Mutating a minibinder against a Rhodanobacter OmpR family regulator

The target is a DNA-binding response regulator of the OmpR family from an unclassified Rhodanobacter.

Target sequence: MTYKPRVLMVEDEVFIAMVLDDLLSDAGYEVHGVTSLAEGLRVSKIDGFDAAILDVNLGRDLVFPLAEQLREQGVPFVFASGYGKEEIPQDFHNYETLLKPYDSKTMLKAVATLLCDREKV

Starting binder sequence: QSARERRRRERYREFEEYAKEIFQYRSEFRRNPELRPLYREFVDLVLRFLQALRSRVSDEEYDRLLDRAIAVAERVLAIIRR

Predicted structure:
């Protein structure tokens, strides 16, 4: 049985979550989707993930507490943003940010890059 | 114009709520080979709808996509609710 990388997806907009979940699952990833910051913080403490996709704006919350936790855990991630890097704190600007709506090829490439780079720990 | 815009917003909210319900069953649809083609049809329409928002298609094309997406969503929900 081939190993499936586990990808945490944090996205509160159902249309985007649905498309992204289908895209990544078809690409062979095990996708674990959550719709809130609280859920993301909870699952990241319990489960191990190989990479994450973090929507910056989760309604009433911004994703950055989870981003801090994942960074401390060594989990590579990208941001997805409606406004680009302008809404992202400067100390996170070294992480890739994808502008929504991103195309399928761009997202797949970003995730594949994250999974390759995790071996550089 | 105003009435048309209100109807469009109501139908968008309907589509969004249907999508939320369907998404909860995504694993079941992907696992079942008889159901997977219908789910993929719906996801493809969601993708086309997102693309239409980005490219600012005509109101007519927007409404056509929205109507079609809702119709497919209702078929999917009928299966879930059996």
């Amino acid at each position: 049985m081939t190993y499936k990388p586990r990808v945490l997806m944090v996205e509160d907009e159902v249309f985007i979550a649905m498309v992204l979940d289908d895209l990544l699952s078809d690409a062979g990833y095990e996708v674990h989707g959550v719709t809130s910051l609280a859920e993301g913080l909870r699952v990241s403490k319990i489960d191990g993930f190989d990479a994450a996709i973090l929507d910056v704006n989760l309604g009433r919350d911004l994703v950055f507490p989870l981003a801090e936790q994942l960074r401390e855990q060594g989990v590579p991630f990208v941001f997805a943003s409606g406004y680009g890097k302008e809404e992202i704190p400067q100390d996170f600007h070294n992480y890739e940010t994808l502008l929504k709506p991103y195309d399928s090829k761009t997202m797949l490439k970003a995730v594949a890059t994250l999974l390759c780079d995790r071996e550089k720990v | 114009q105003s009435a048309r815009e209100r109807r469009r917003r109501e139908r968008y909210r309907e589509f969004e709520e249907y999508a939320k319900e369907i998404f909860q069953y995504r694993s079941e649809f992907r696992r079942n080979p008889e159901l997977r083609p219908l789910y993929r049809e719906f996801v493809d329409l969601v993708l086309r709808f997102l693309q239409a928002l980005r490219s600012r298609v005509s109101d007519e094309e927007y409404d056509r996509l929205l109507d079609r997406a809702i119709a497919v969503a209702e078929r999917v929900l009928a299966i879930i609710r059996r």

All structures are computed, and each mutation's effect is inferred from those predictions rather than measured.

What does p.Arg26Thr/p.Tyr39Phe/p.Leu47Phe do to the starting binder? It is predicted to be harmless but no improvement, so the start remains the current lead. In the binder's first helix, Thr26 gives up a salt bridge to target Asp21. In the second, Phe39 settles against target Met18 and Phe47 keeps contact with target Val19. Packing gained at binder Phe23 may offset some lost at Val43 and Val46.

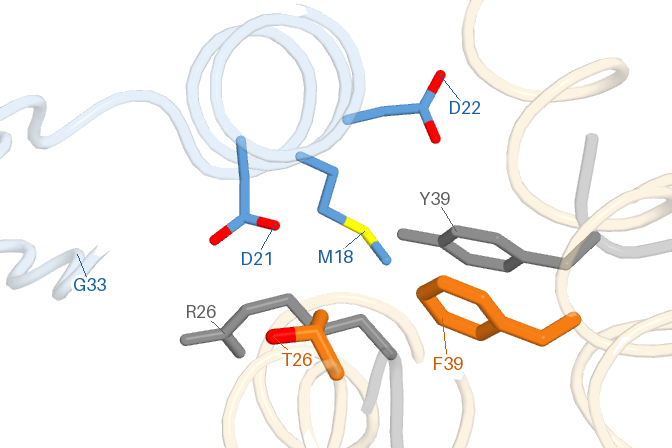
The mutations p.Arg26Thr/p.Tyr39Phe, with old side chains gray, new ones orange, and target Met18, Asp21, Asp22 and Gly33 blue. Throughout, dashed lines are the polar contacts of just the one model drawn; the text follows the consensus of the predictions, so the two can differ.

How does p.Phe15Met/p.Glu16Val/p.Phe23Met fare? The prediction is a harmless change, and the current lead stays. Binder positions 15 and 16 still lie against target Phe15, which binder Phe49 now joins. Binder Met23 loses target Val14 but keeps Ala17, Met18 and Asp21, suggesting that flexible, nonpolar methionine can stand in for a ring here.

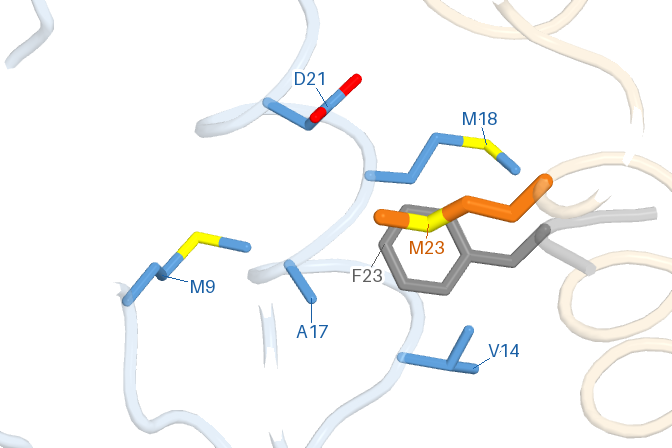
The mutation p.Phe23Met beside target Val14, Ala17, Met18 and Asp21.

What follows from p.Phe15Met/p.Phe23Ile/p.Phe42Tyr/p.Phe49Trp? This set is also predicted to be harmless and is not kept. Binder Ile23 covers target Val14, Ala17 and Met18 but no longer Asp21. The binder's Met15 and Tyr42 preserve the earlier contacts, and its larger Trp49 rests on target Phe15, which Phe49 only grazes. The nonpolar patch stays covered, which may be why little changes.

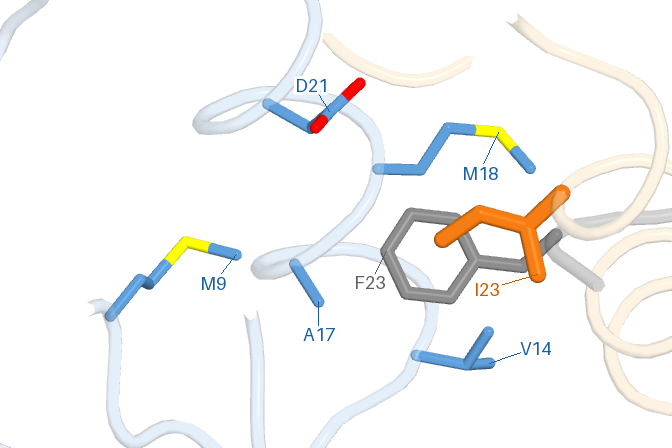
The mutation p.Phe23Ile with target Val14, Ala17, Met18 and Asp21.

What happens with p.Tyr12Met/p.Glu16Phe/p.Val43Tyr? The combination is predicted to be harmful and is dropped. Binder Met12 loses target Phe15, though position 16 retains it. Binder Tyr43 hydrogen-bonds to target Asp22 and trades target Met18 for Leu23, and the binder docks differently. A large ring may not fit where valine sits, but this trial does not isolate it.

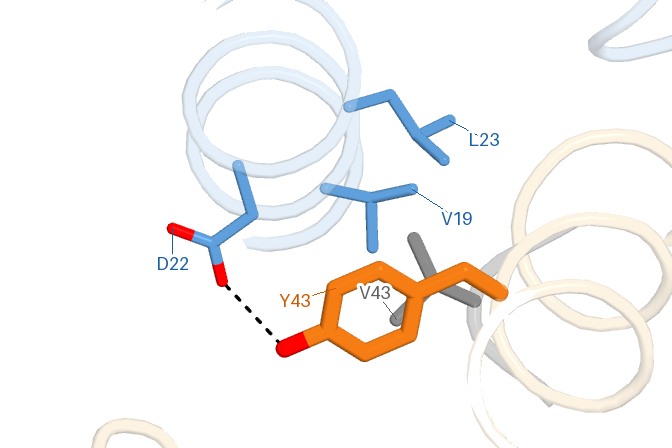
The mutation p.Val43Tyr with target Val19, Asp22 and Leu23, the old binder overlaid on the new pose.

Does p.Phe15Leu/p.Leu50Glu/p.Arg54Leu make a difference? It is predicted to be harmless, leaving the current lead in place. Binder Leu15 still meets target Phe15, and binder Leu54 still meets Pro101 in a target loop. Binder Glu50 loses target Ile16 but stays against target Phe15, perhaps through the carbon portion of its side chain.

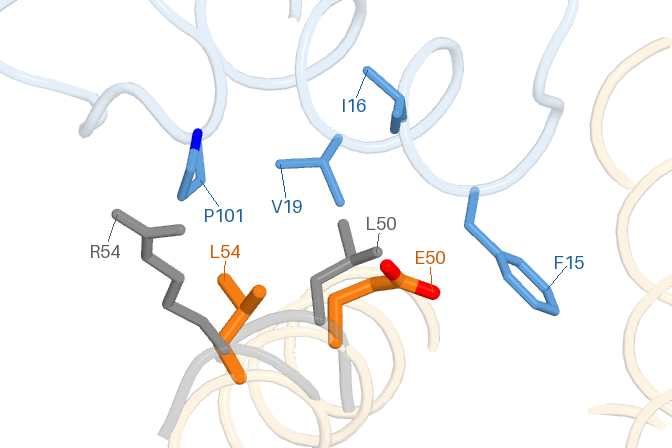
The mutations p.Leu50Glu/p.Arg54Leu with target Phe15, Ile16, Val19 and Pro101.

What is the effect of p.Lys20Leu/p.Arg30Glu/p.Val46Ile? Predicted to be very harmful, it is discarded. Binder Arg30 forms a salt bridge with target Asp21, whereas Glu30 puts a negative charge near target Asp22 and Asp26, where repulsion is likely. The binder also shifts: its Leu20 meets target Phe15 and Met18 instead of Val14, and its Ile46 keeps only target Val19.

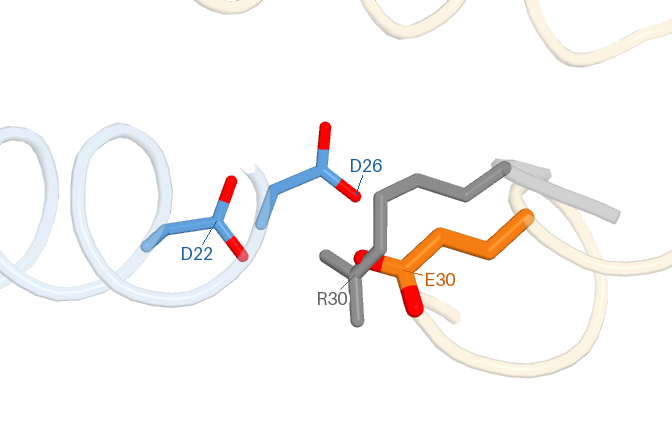
The mutation p.Arg30Glu near target Asp22 and Asp26, the old binder overlaid on the new pose.

How about p.Ala19Met/p.Phe23Tyr/p.Arg30Leu/p.Arg36Ser? This too is predicted to be very harmful and is rejected. The binder cannot be placed reliably, so its new contacts are unknown. In the current lead, Ala19 sits against target Val14 and Phe15, and the two arginines pair with target Asp21 and Asp26. Crowding and lost charge pairing are both plausible causes.

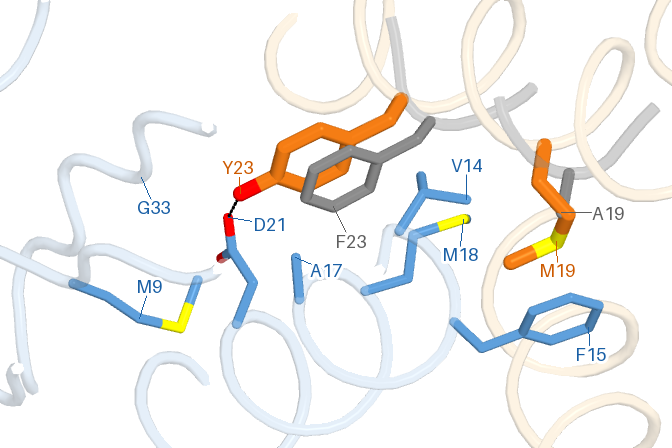
The mutations p.Ala19Met/p.Phe23Tyr with target Val14, Phe15, Ala17, Met18 and Asp21.

What comes of p.Lys20Leu/p.Ile22Val/p.Arg54Ala? The predicted effect is harmful, so the current lead stands. The binder's shorter Val22 and Ala54 lose target Met18 and Pro101, respectively. As in the earlier trial containing Leu20, the binder slides and its Ala19 and Phe23 leave target Val14, which casts suspicion on that shared mutation.

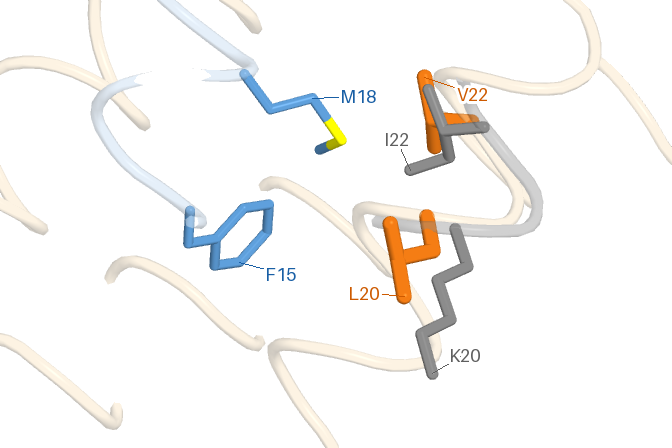
The mutations p.Lys20Leu/p.Ile22Val with target Phe15 and Met18, the old binder overlaid on the new pose.

How does the design respond to p.Tyr39Phe/p.Val43Arg/p.Leu47Tyr? The set is predicted to be very harmful and goes no further. Binder Arg43 gains salt bridges to target Asp22 and Asp26 but abandons Met18 and Val19, while binder Arg40 loses its bridge to Asp22. Binder Tyr47 also leaves target Val19. The new charge pairs and closer packing at binder Phe39 apparently cannot repay these losses.

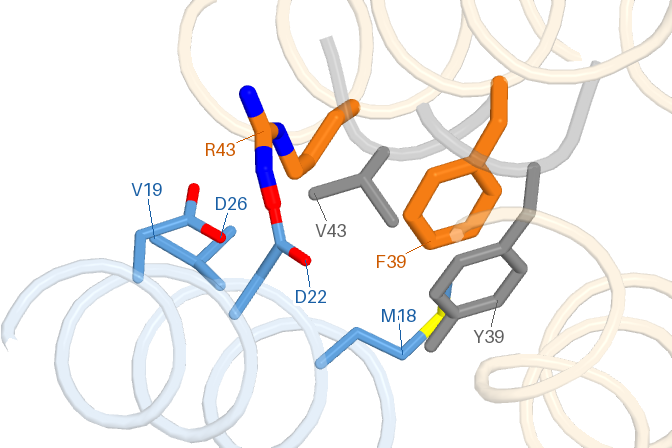
The mutations p.Tyr39Phe/p.Val43Arg with target Met18, Val19, Asp22 and Asp26.

What about p.Phe23Met/p.Arg26Ser/p.Phe42Leu? It is predicted to be harmful and is set aside. Binder Met23 loses target Val14, and binder Ser26 cannot form the salt bridge to target Asp21. Target Met18 stays against binder position 42 and gains Tyr39, but loses Val43. Similar changes at 23 and 26 are tolerated in separate earlier trials, so small losses may be adding up.

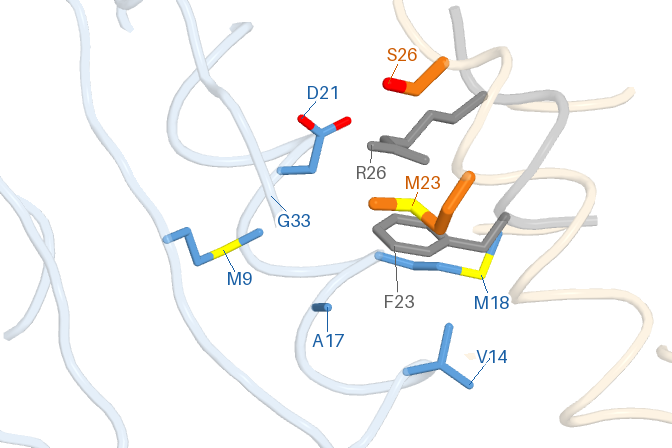
The mutations p.Phe23Met/p.Arg26Ser with target Val14, Ala17, Met18 and Asp21.

Where does p.Glu16Arg/p.Phe23Asn/p.Tyr39Phe take the design? The change is predicted to be harmful and is not adopted. Binder Arg16 adds a salt bridge to target Glu13, and binder Phe39 meets target Met18 as Val43 leaves it. Binder Asn23 loses target Ala17 and Asp21, and a small polar amide is probably a poor cover for this largely nonpolar spot.

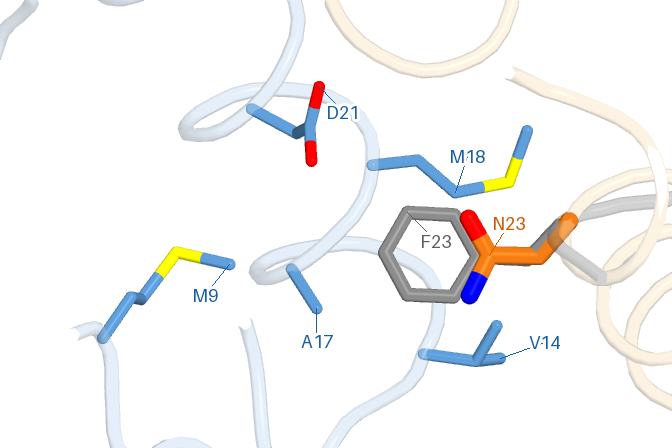
The mutation p.Phe23Asn with target Val14, Ala17, Met18 and Asp21.

What results from p.Tyr12Lys/p.Lys20Glu/p.Arg40Lys/p.Leu47Asp? The set is predicted to be helpful, and this variant becomes the current lead. Binder Lys40 keeps the salt bridges to target Asp22 and Asp26, while binder Glu20 and Asp47 still touch target Val14 and Val19, respectively. Target Phe15 loses binder position 12 and gains Phe49. These similar contacts do not explain the gain, and no single mutation can be credited.

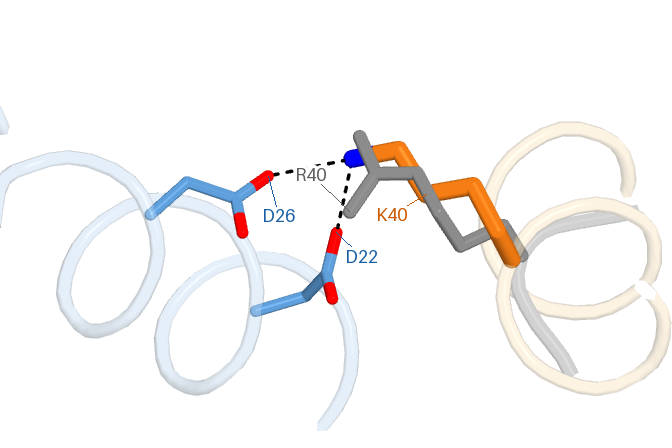
The mutation p.Arg40Lys with target Asp22 and Asp26.

How does p.Ala19Val/p.Lys40Asn/p.Val43Leu/p.Val46Phe affect the new current lead? It is predicted to be very harmful and is discarded. No dependable binding arrangement emerges. Three small binder side chains facing target Val14, Phe15, Met18 and Val19 grow at once, which may hold the helices away from the target. The charge that pairs with target Asp22 and Asp26 disappears as well.

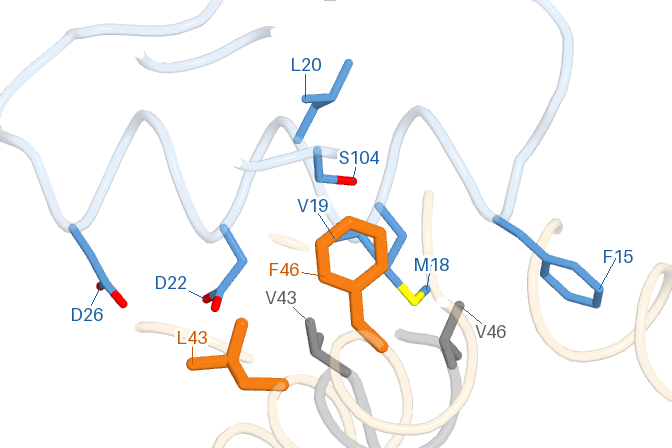
The mutations p.Val43Leu/p.Val46Phe with target Phe15, Met18, Val19 and Asp22, the variant overlaid on the earlier design's pose.

What does p.Glu17Ala/p.Phe42Leu/p.Leu53Glu do? The prediction is harmless, with no change of current lead. Binder positions 17 and 53 have no lasting hold on the target before or after. Binder Leu42 keeps target Met18, now joined by binder Tyr39, so a ring at 42 seems dispensable in this setting.

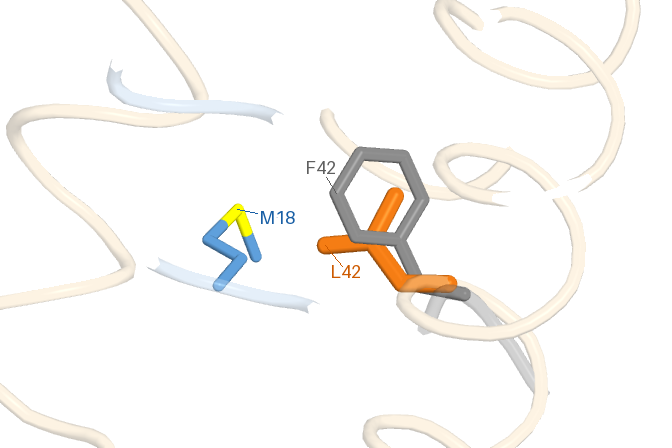
The mutation p.Phe42Leu beside target Met18.

How does p.Phe15Leu/p.Phe23Met/p.Ser27Lys turn out? It is predicted to be helpful, and all three mutations enter the current lead. Binder Leu15 keeps target Phe15, while binder Met23 narrows its contacts to target Ala17 and Met18. The binder's Lys12, Glu16 and Arg26 gain packing against target Phe15, Val14 and Asp21, respectively, and its Arg30 switches from target Asp21 to Asp22 and Asp26. Binder Lys27 makes no stable contact, though its charge may suit the acidic surface. The individual contributions remain unresolved.

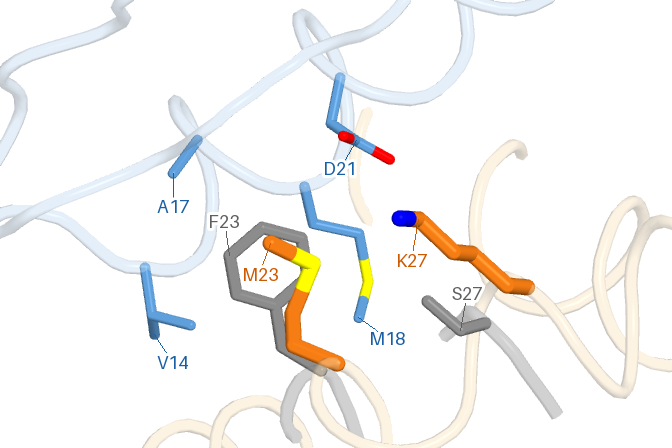
The mutations p.Phe23Met/p.Ser27Lys with target Val14, Ala17, Met18 and Asp21.

What happens under p.Glu20Lys/p.Lys40Ile/p.Leu50Pro? These mutations are predicted to be harmful together and are not kept. Binder Lys20 still touches target Val14, but binder Ile40 forfeits the salt bridges to target Asp22 and Asp26. Binder Pro50 loses target Phe15 and Ile16. Proline may also distort the second helix, whose Arg54 loses a hydrogen bond to the backbone of target Tyr102.

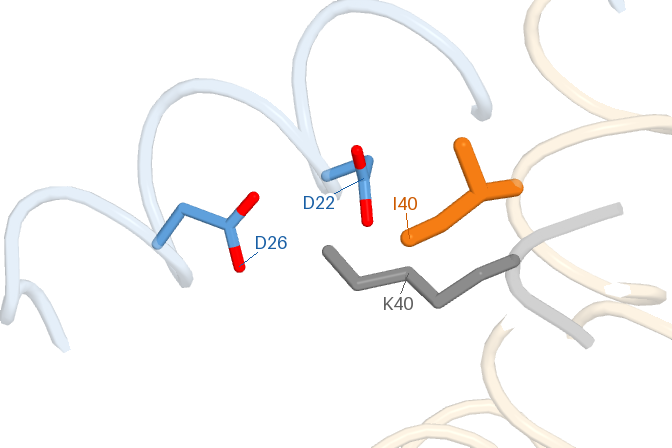
The mutation p.Lys40Ile with target Asp22 and Asp26.

What is the outcome of p.Lys12Arg/p.Leu15Glu/p.Arg30Gln/p.Asp47Glu? It is predicted to be harmful, and the current lead is retained. Binder Gln30 exchanges salt bridges to target Asp22 and Asp26 for a hydrogen bond to Asp21, probably a weaker attraction. The other mutated positions keep their partners, although binder Glu15 brings a charge against the ring of target Phe15. Binder Arg54 again loses its hydrogen bond to target Tyr102.

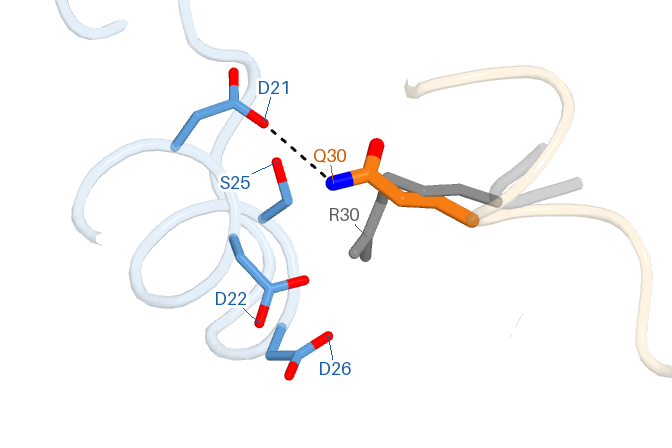
The mutation p.Arg30Gln with target Asp21, Asp22, Ser25 and Asp26.

The best design overall carries p.Tyr12Lys/p.Phe15Leu/p.Lys20Glu/p.Phe23Met/p.Ser27Lys/p.Arg40Lys/p.Leu47Asp. It is predicted to improve on the start, and its interface is modelled with confidence.

Final binder sequence: QSARERRRRERKRELEEYAEEIMQYRKEFRRNPELRPLYKEFVDLVDRFLQALRSRVSDEEYDRLLDRAIAVAERVLAIIRR

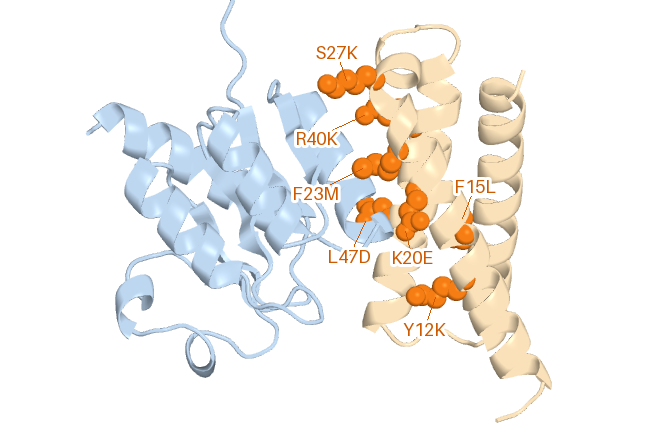
The whole final complex, with the target pale blue, the binder pale orange and side chains that differ from the start as orange spheres.

Against this target, the predictions favor two helices covering the nonpolar patch formed by target Val14, Phe15, Met18 and Val19. At the center they favor small side chains, namely binder Ala19, Val43 and Val46. Around these, binder positions 15, 22, 23, 42, 49 and 50 supply nonpolar packing with some freedom of shape, and leucine at 15 and methionine at 23 both appear in the best design. Binder positions 12, 20 and 47 accept charged residues, and Arg54 reaches the target loop at Pro101 and Tyr102.

The predictions also favor positive charge opposite target Asp21, Asp22 and Asp26, especially binder Arg30 and arginine or lysine at 40, supported by Arg26 and Arg36. They disfavor removing the positive charge at binder position 30 or 40, enlarging 19, 43 or 46, and placing glutamate at 15, leucine at 20, asparagine at 23 or proline at 50. Every trial changes several residues at once, so each of these preferences is an inference from combinations.